The starting design is a 112-residue nanobody (VHH) that sits across several strands and an adjoining loop of its target, an ATP synthase F1 complex delta/epsilon subunit N-terminal domain-containing protein from the Parcubacteria group. All structures and changes in binding described here are predictions, not measurements.

Target sequence: MKLYIYSLEKTLFEGDGDVISLPTTEGEISVLNNHIPLVTPLGKGKIKIRAGSGFDEEKREFEVVKGFVQINPHEAILIV

Starting design: EVQLVESGGGLVQAGGSLRLSCVASGITDGLDAMAWYRQPPGNERDWVATIVRSLPVYADSVKGRFTVSRDNAKNTLYLQMNSLEPEDTATYYCWDLKREIWGQGTLVTVSS

Co-folded model of the target and the binder:
């Protein structure tokens, strides 16, 4: 799925991910492709992105204090 | 090159409304990540609102009064400002988060 992660001032990440883990105010959730639409606030924690598998697996992390995420079936948009 | 030009500022009485426009030229890949900032006289530039694709977020001081929107066919970002207060007096700037460019600004003056 396509990932678009922004702060209020700049682009933090645009790319692909297979799984994104989000620190929501209700708890941590992990999102894959084809998720039903969801908009939820983010709390303090880490955004974690995984892409690929095995030797070629890529991982990224972003610290967040607060923010919002919009989940669509093939994309996620984060403003942190 | 991409250029941002704001318009729609002016003098308005408290309680009034204005709609600001930010027209982008030289765009090849859209206005997916845009923001409004404002600089009150003698103060630092403050964040007002950000819109990324279909997701808008607002500063607490303007939530419920201001609405950010975008018209992709016109490459234009809008800020609808309602219930204006003297504290909203500032030069308003649009900001492109991806290209990291500012517009030249448009002045809004709210009289009591």
């Amino acid at each position: 799925m396509k990932l678009y992660i922004y702060s209020l001032e700049k682009t933090l990440f645009e790319g692909d991910g297979d799984v994104i883990s989000l620190p929501t105010t209700e708890g941590e959730i992990s999102v894959l492709n084809n998720h039903i639409p969801l908009v939820t606030p983010l709390g303090k924690g880490k955004i974690k992105i995984r892409a690929g598998s095995g030797f070629d697996e890529e991982k990224r992390e972003f610290e967040v204090v607060k923010g919002f995420v919009q989940i669509n079936p093939h994309e996620a948009i984060l403003i942190v | 090159e991409v250029q941002l030009v704001e318009s729609g500022g002016g003098l308005v009485q408290a309680g009034g409304s204005l709609r600001l426009s930010c027209v982008a030229s030289g765009i090849t890949d859209g206005l997916d990540a845009m923001a409004w900032y404002r600089q009150p006289p003698g103060n630092e530039r403050d964040w007002v609102a950000t819109i990324v694709r279909s997701l808008p977020v607002y500063a607490d001081s303007v939530k419920g009064r201001f609405t950010v929107s975008r018209d992709n066919a016109k490459n234009t970002l809008y800020l609808q400002m309602n219930s204006l207060e003297p504290e909203d007096t500032a030069t308003y700037y649009c900001w492109d988060l991806k290209r990291e460019i500012w517009g030249q600004g448009t002045l809004v003056t709210v009289s009591s």

Numbering runs sequentially along each chain and follows no antibody scheme. The binder's CDR2 covers the strands: Val52, Leu55 and Val57 share a hydrophobic patch formed by target Tyr6, Phe68, Ile77 and Ile79, while Arg53 and Ser54 make polar contacts beside it. From CDR3, Trp95 and Leu97 meet the target loop that runs from Leu8 to Thr11. Binder Ala33 and Lys98 rest against target Tyr6, and framework residues Tyr37 and Trp47 engage target Leu8. Each step mutates the incumbent, the best design so far, and is judged against it.

Step 1 is p.Arg53Asn in CDR2, where the arginine lies against target Tyr4 and Ile77 and forms a salt bridge with Glu75. The mutation lowers predicted affinity, and the starting design stays. The variant has no reliable pose from which to read contacts, but a short, neutral amide presumably gives up both the charge pairing and the reach of arginine.

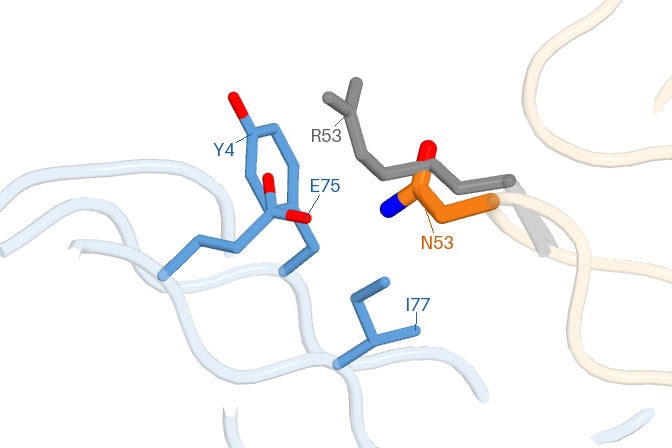
Close-up of p.Arg53Asn laid onto the starting pose, with the old side chain in gray, the new one in orange, and target Tyr4, Glu75 and Ile77 in blue. Dashes in these pictures mark polar contacts in a single prediction; the text follows the consensus of the predictions, so the two can differ.

Step 2, p.Ser54Thr, changes the neighboring CDR2 residue, which hydrogen-bonds to target Gln70. Carrying it, the nanobody is predicted to be a stronger binder, and it becomes the incumbent. Thr54 keeps the same hydrogen bond, so the contacts alone do not explain the gain. The branched side chain may help hold the hydroxyl in position.

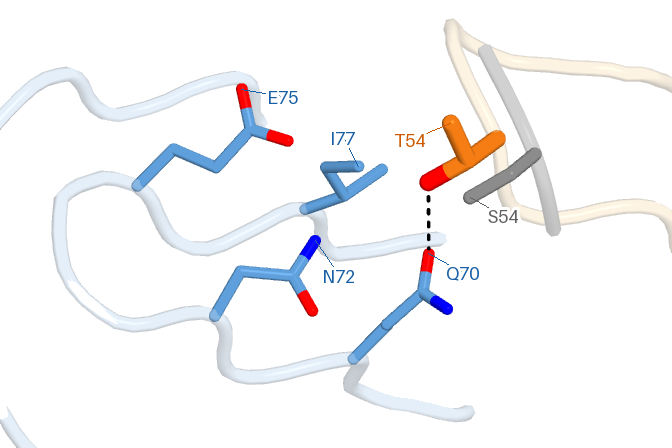
The p.Ser54Thr site with target Gln70, Asn72, Glu75 and Ile77.

Step 3 is p.Val52Trp + p.Leu97Phe. In the incumbent, Val52 of CDR2 nestles against target Tyr6, Ile77 and Ile79, and Leu97 of CDR3 against target Tyr6, Glu9 and Lys10. This variant is computed to bind far worse and is dropped. Its placement is uncertain. Either aromatic ring could crowd a site that suits a smaller side chain, and their effects cannot be separated.

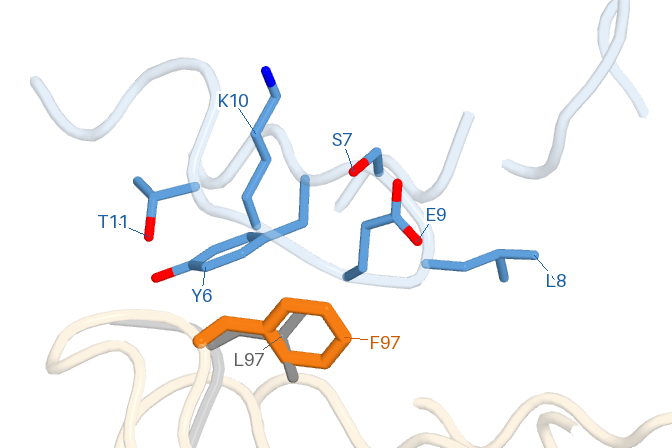
The p.Leu97Phe mutation overlaid on the incumbent's pose, beside target residues Tyr6 through Thr11.

Step 4, p.Leu97Asp, changes only the CDR3 leucine that touches target Tyr6, Glu9 and Lys10. In the model this form grips the target far less tightly, so Leu97 stays. No dependable pose emerges. Aspartate probably removes nonpolar contact with the target's tyrosine ring while bringing a negative charge close to its Glu9.

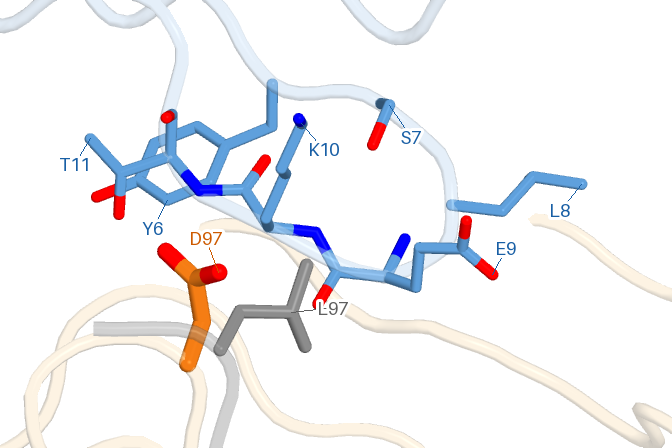
Target residues Tyr6 through Thr11 around p.Leu97Asp, laid onto the incumbent's pose.

Step 5, p.Arg53Val, replaces the arginine that pairs with target Glu75 and leans on Tyr4 and Ile77. The predicted affinity trails the incumbent's by a wide margin, and the mutation is set aside. The new contacts cannot be assigned. Valine is short and uncharged, which suggests that hydrophobicity alone cannot stand in for arginine's length and salt bridge.

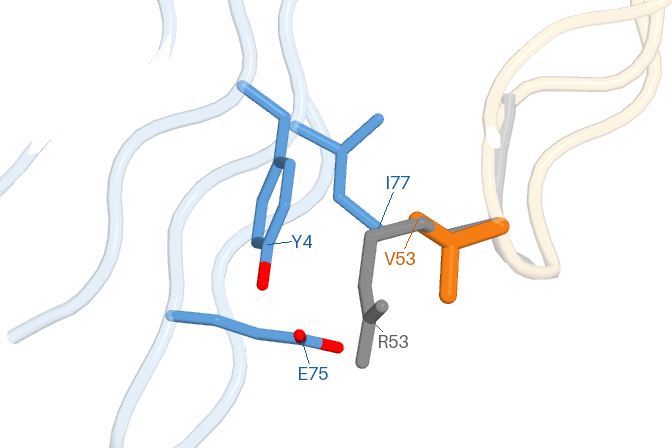
An overlay of p.Arg53Val on the incumbent's pose, with target Tyr4, Glu75 and Ile77.

Step 6 is p.Val57Leu + p.Lys98Tyr. Val57 in CDR2 contacts target Phe68 and Ile79, while Lys98 in CDR3 touches target Tyr6 and, in this incumbent, forms a salt bridge with Glu14. Together the mutations sharply lower predicted affinity, and neither is kept. With no trustworthy pose, crowding by leucine and loss of the lysine's charge both remain possible causes.

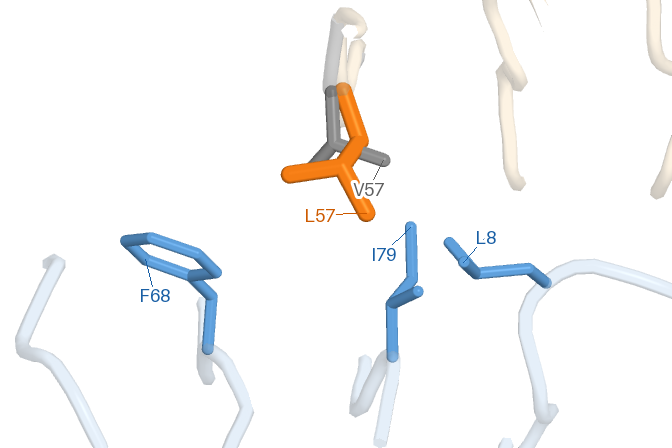
The p.Val57Leu mutation placed on the incumbent's pose, near target Leu8, Phe68 and Ile79.

Step 7, p.Trp95His, alters the CDR3 tryptophan that lies against target Glu9 and hydrogen-bonds to its backbone. With histidine, the design is expected to be a much weaker binder than the incumbent, which stands. The geometry is unresolved. Histidine can donate a hydrogen bond too, but it may not reach as far or cover as much of the loop as the indole does.

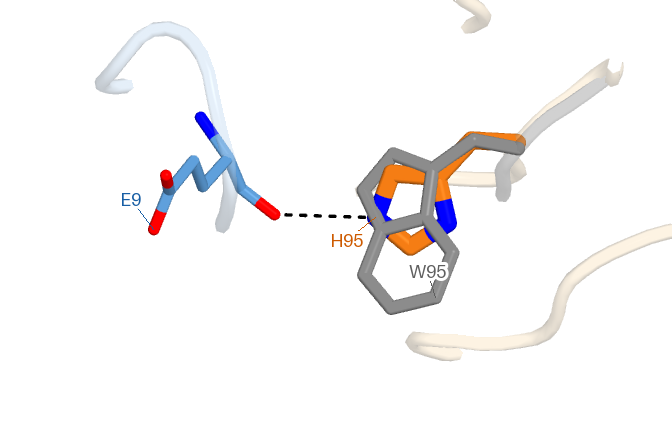
The p.Trp95His site next to target Glu9.

Step 8 is p.Leu55Val + p.Leu97Val. Leu55 in CDR2 spreads over target Phe68, Val69, Gln70, Ile77 and Ile79, and Leu97 meets target Tyr6, Glu9 and Lys10. The variant is predicted to bind much worse and goes no further. It cannot be positioned with confidence. Shortening the leucines plausibly leaves gaps in the packing, though either mutation could account for most of the loss.

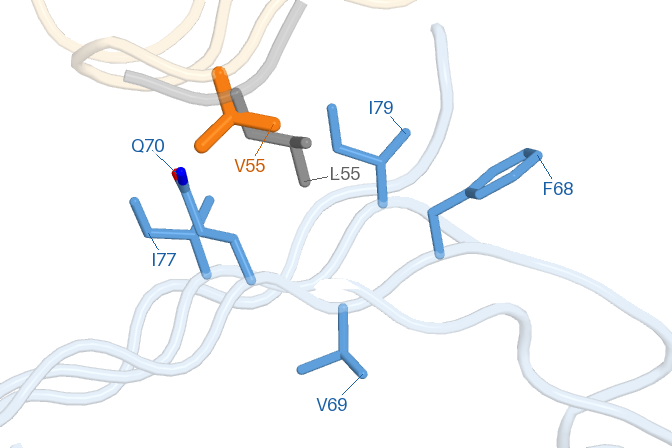
The p.Leu55Val mutation superimposed on the incumbent's pose, with target Phe68, Val69, Gln70, Ile77 and Ile79.

Step 9, p.Leu55Tyr, puts an aromatic ring in place of the leucine lying over target Phe68 to Gln70, Ile77 and Ile79. The tyrosine form is modelled to grip less tightly, so leucine is retained. Where the ring settles is unclear. A longer, flat side chain with a polar tip probably fits this patch less well.

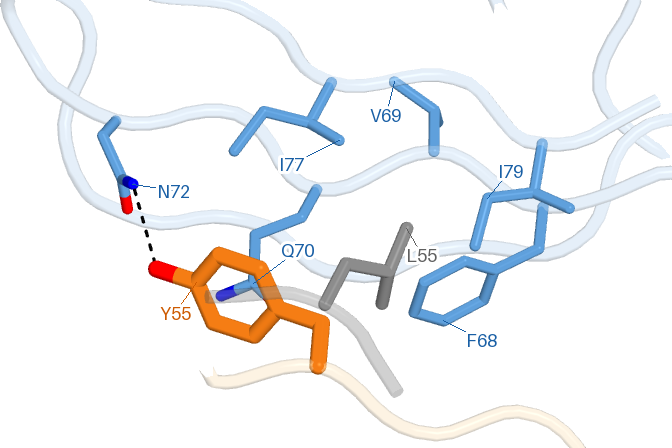
Target Phe68, Val69, Gln70, Asn72, Ile77 and Ile79 around p.Leu55Tyr.

Step 10 is p.Val52Trp + p.Lys98Arg. The valine touches target Tyr6, Ile77 and Ile79, and the lysine touches target Tyr6 and pairs with Glu14. Computed affinity falls far short of the incumbent's, and the pair is rejected. No credible pose is available. Arginine preserves the charge and Trp52 also featured in step 3, so suspicion falls on the tryptophan's bulk, but no variant isolates it.

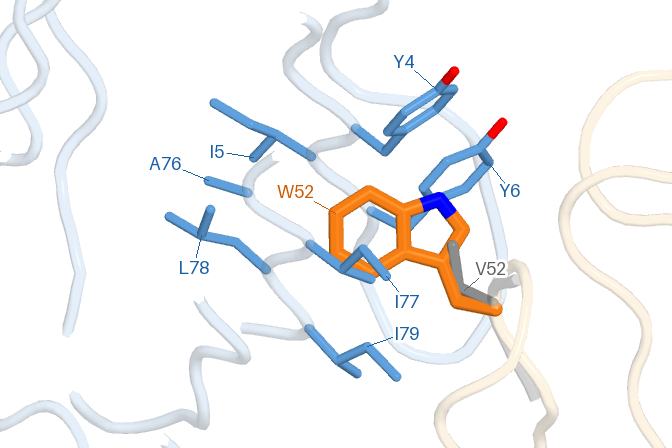
The p.Val52Trp mutation laid onto the incumbent's pose, facing target Tyr4 to Tyr6 and Ala76 to Ile79.

Step 11, p.Trp95Arg, swaps the indole that contacts target Glu9 and bonds to its backbone for a positive side chain. This reduces predicted affinity, and Trp95 remains. The arginine's contacts are uncertain. Any attraction to the target's glutamate seems insufficient to replace a broad, rigid ring, although the loss is smaller than with histidine.

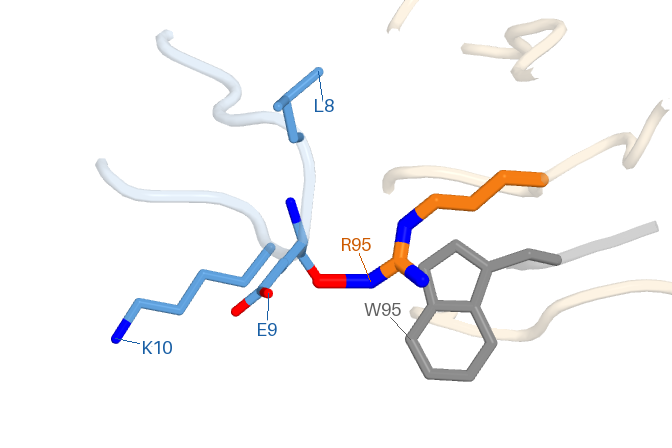
The p.Trp95Arg site with target Leu8, Glu9 and Lys10.

Step 12, p.Lys98Leu, changes the CDR3 lysine that rests on target Tyr6 and bridges to Glu14. Carrying leucine, the nanobody is predicted to be a far weaker binder, so the incumbent holds. The model gives no firm placement. Leucine might still touch the ring but cannot form the salt bridge, which points to the charge as important here.

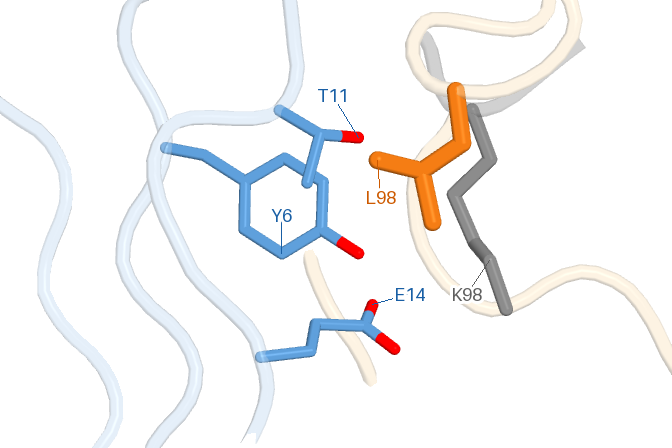
An overlay of p.Lys98Leu on the incumbent's pose, with target Tyr6, Thr11 and Glu14.

Step 13 is p.Leu97Ser + p.Glu100Gln, both in CDR3. Leu97 sits against target Tyr6, Glu9 and Lys10, whereas Glu100 only grazes that lysine. The variant is computed to bind far worse and is discarded. Its contacts cannot be read reliably. Losing nonpolar bulk at position 97 would be consistent with step 4, but this step alone cannot apportion the effect.

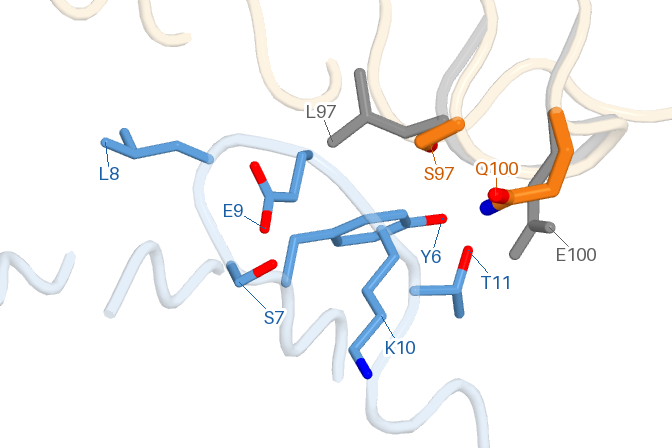
The p.Leu97Ser + p.Glu100Gln pair placed on the incumbent's pose, along target residues Tyr6 through Thr11.

Step 14, p.Thr54Asp, replaces the CDR2 threonine that hydrogen-bonds to target Gln70. This form is expected to hold the target much less tightly, and Thr54 is kept. No convincing pose results. A carboxylate cannot donate a hydrogen bond as serine and threonine can, and it may also be repelled by nearby target Glu75.

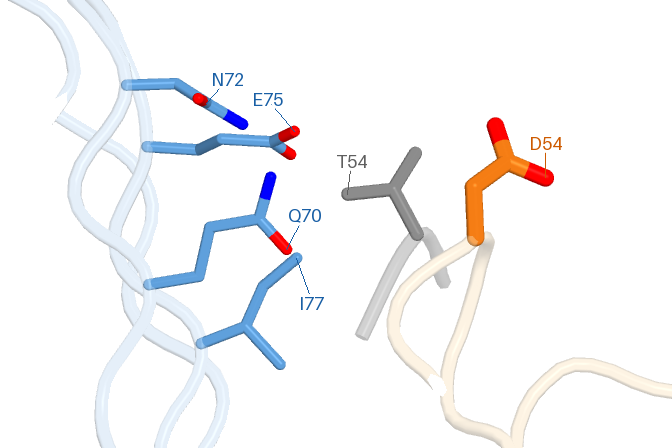
Target Gln70, Asn72, Glu75 and Ile77 beside p.Thr54Asp.

Step 15 is p.Pro56Ile + p.Leu97Ile. Pro56 in CDR2 has no lasting contact with the target, while Leu97 touches target Tyr6, Glu9 and Lys10. The predicted affinity exceeds the incumbent's, and both mutations are carried forward with Thr54. Ile56 likewise makes no consistent contact, and Ile97 keeps the leucine's partners.

The differences appear elsewhere in the binder. Tyr37 regains a hydrogen bond to the backbone of target Leu8, present in the starting design, and the Leu55 backbone gains one to target Gln70. Thr50 trades its own bond to the target Leu8 backbone for packing against Ile79. The binder may be seating itself a little differently, but neither mutation can be credited alone.

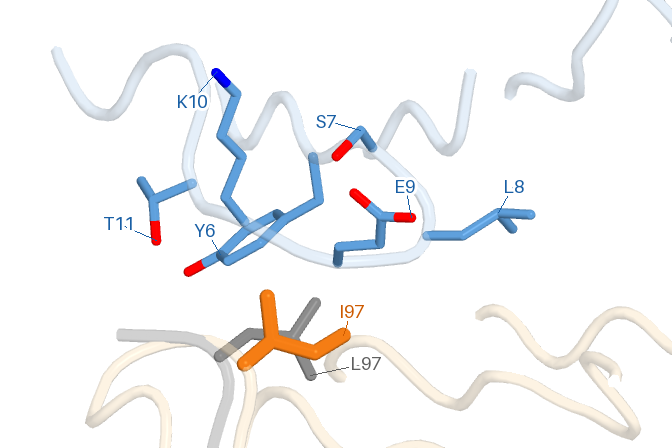
The p.Leu97Ile site with target residues Tyr6 through Thr11.

Step 16 is p.Glu100Gln by itself, at the CDR3 glutamate that just brushes target Lys10. It raises predicted affinity and joins the incumbent. Gln100 hydrogen-bonds to the backbone of target Glu9. The amide offers a donor that glutamate lacks and removes a negative charge near an acidic residue, and either could help. The result also suggests that serine drove the loss in step 13, although the background differs.

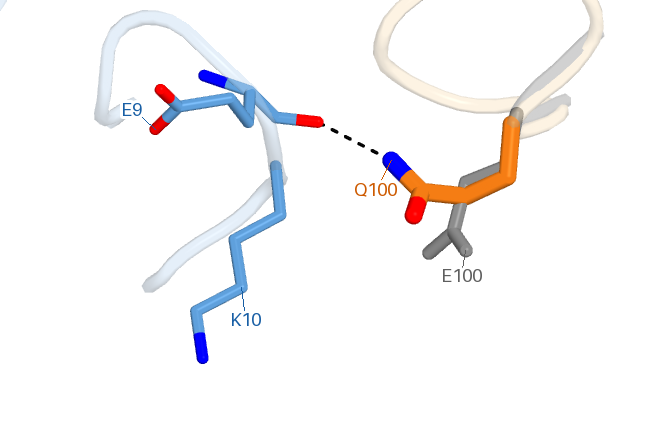
The p.Glu100Gln site beside target Glu9 and Lys10.

Step 17, p.Ala35Ser, adds a hydroxyl to a CDR1 residue with no persistent target contact. With it, the design is predicted to bind about as well as the incumbent, which is retained. Ser35 forms a hydrogen bond to the backbone of target Leu8. That bond may only repay the cost of taking the hydroxyl out of water.

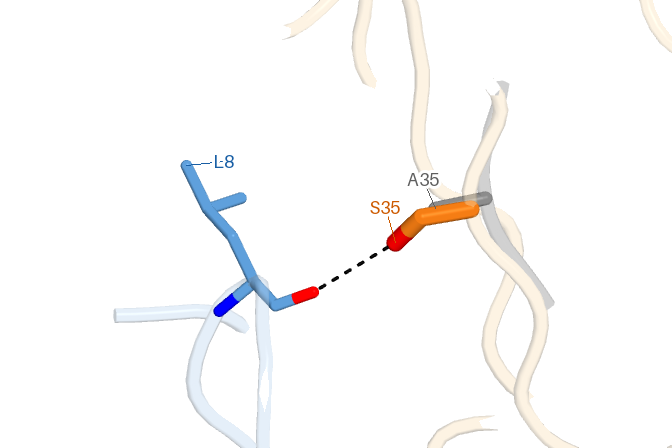
Target Leu8 next to p.Ala35Ser.

Step 18, p.Arg53Tyr, exchanges the CDR2 arginine that lies along target Tyr4 and Ile77 and pairs with Glu75. This variant is modelled to bind far worse, so Arg53 stays. Its pose is too uncertain to interpret. Tyrosine, valine and asparagine all lack the positive charge, a likely shared cause, though the contacts do not explain why asparagine costs less.

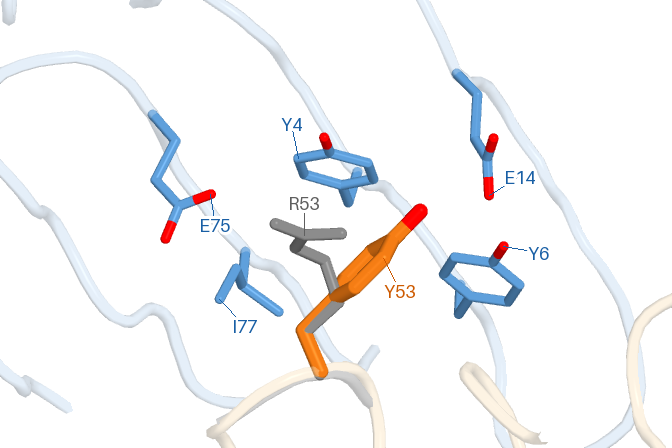
The p.Arg53Tyr mutation laid onto the incumbent's pose, with target Tyr4, Tyr6, Glu14, Glu75 and Ile77.

The best design of the series is the one from step 16, which carries p.Ser54Thr + p.Pro56Ile + p.Leu97Ile + p.Glu100Gln. It ranks far above the starting design in predicted binding, and its interface is modelled with moderate confidence.

Final design: EVQLVESGGGLVQAGGSLRLSCVASGITDGLDAMAWYRQPPGNERDWVATIVRTLIVYADSVKGRFTVSRDNAKNTLYLQMNSLEPEDTATYYCWDIKRQIWGQGTLVTVSS

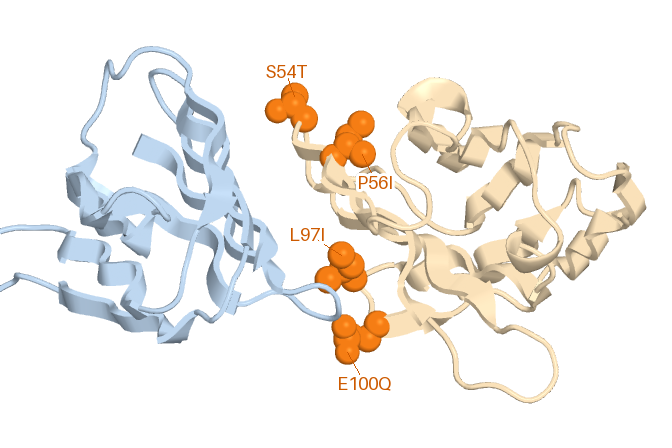
The whole final complex, with the target in pale blue, the binder in pale orange, and side chains that differ from the start as orange spheres.

Against this target, the predictions favor closely fitted aliphatic side chains over the strands. Binder Val52, Leu55 and Val57 cover the patch of target Tyr6, Phe68, Ile77 and Ile79, supported by Ala33 and Thr50. Binder position 97 suits leucine or isoleucine between target Tyr6 and Lys10, with isoleucine favored when it accompanies Ile56. Around this core, the models prefer long, positive side chains: Arg53 for target Glu75 and Lys98 for target Glu14.

The remaining polar sites are best served, in the predictions, by neutral hydrogen-bonding groups. Binder Thr54 and the Leu55 backbone meet target Gln70, Trp95 and Gln100 hold the backbone of target Glu9, and Tyr37 bonds to the backbone of target Leu8, a residue that also rests against binder Trp47. An added hydrogen bond need not help, as Ser35 shows.

The predictions argue against removing the positive charge at binder positions 53 or 98, placing acidic residues at 54, 97 or 100, putting tyrosine at 55, or replacing Trp95 with histidine or arginine. Enlarging 52, 57 or 97 and shrinking 55 or 97 to valine also look unfavorable, although that evidence comes only from paired mutations.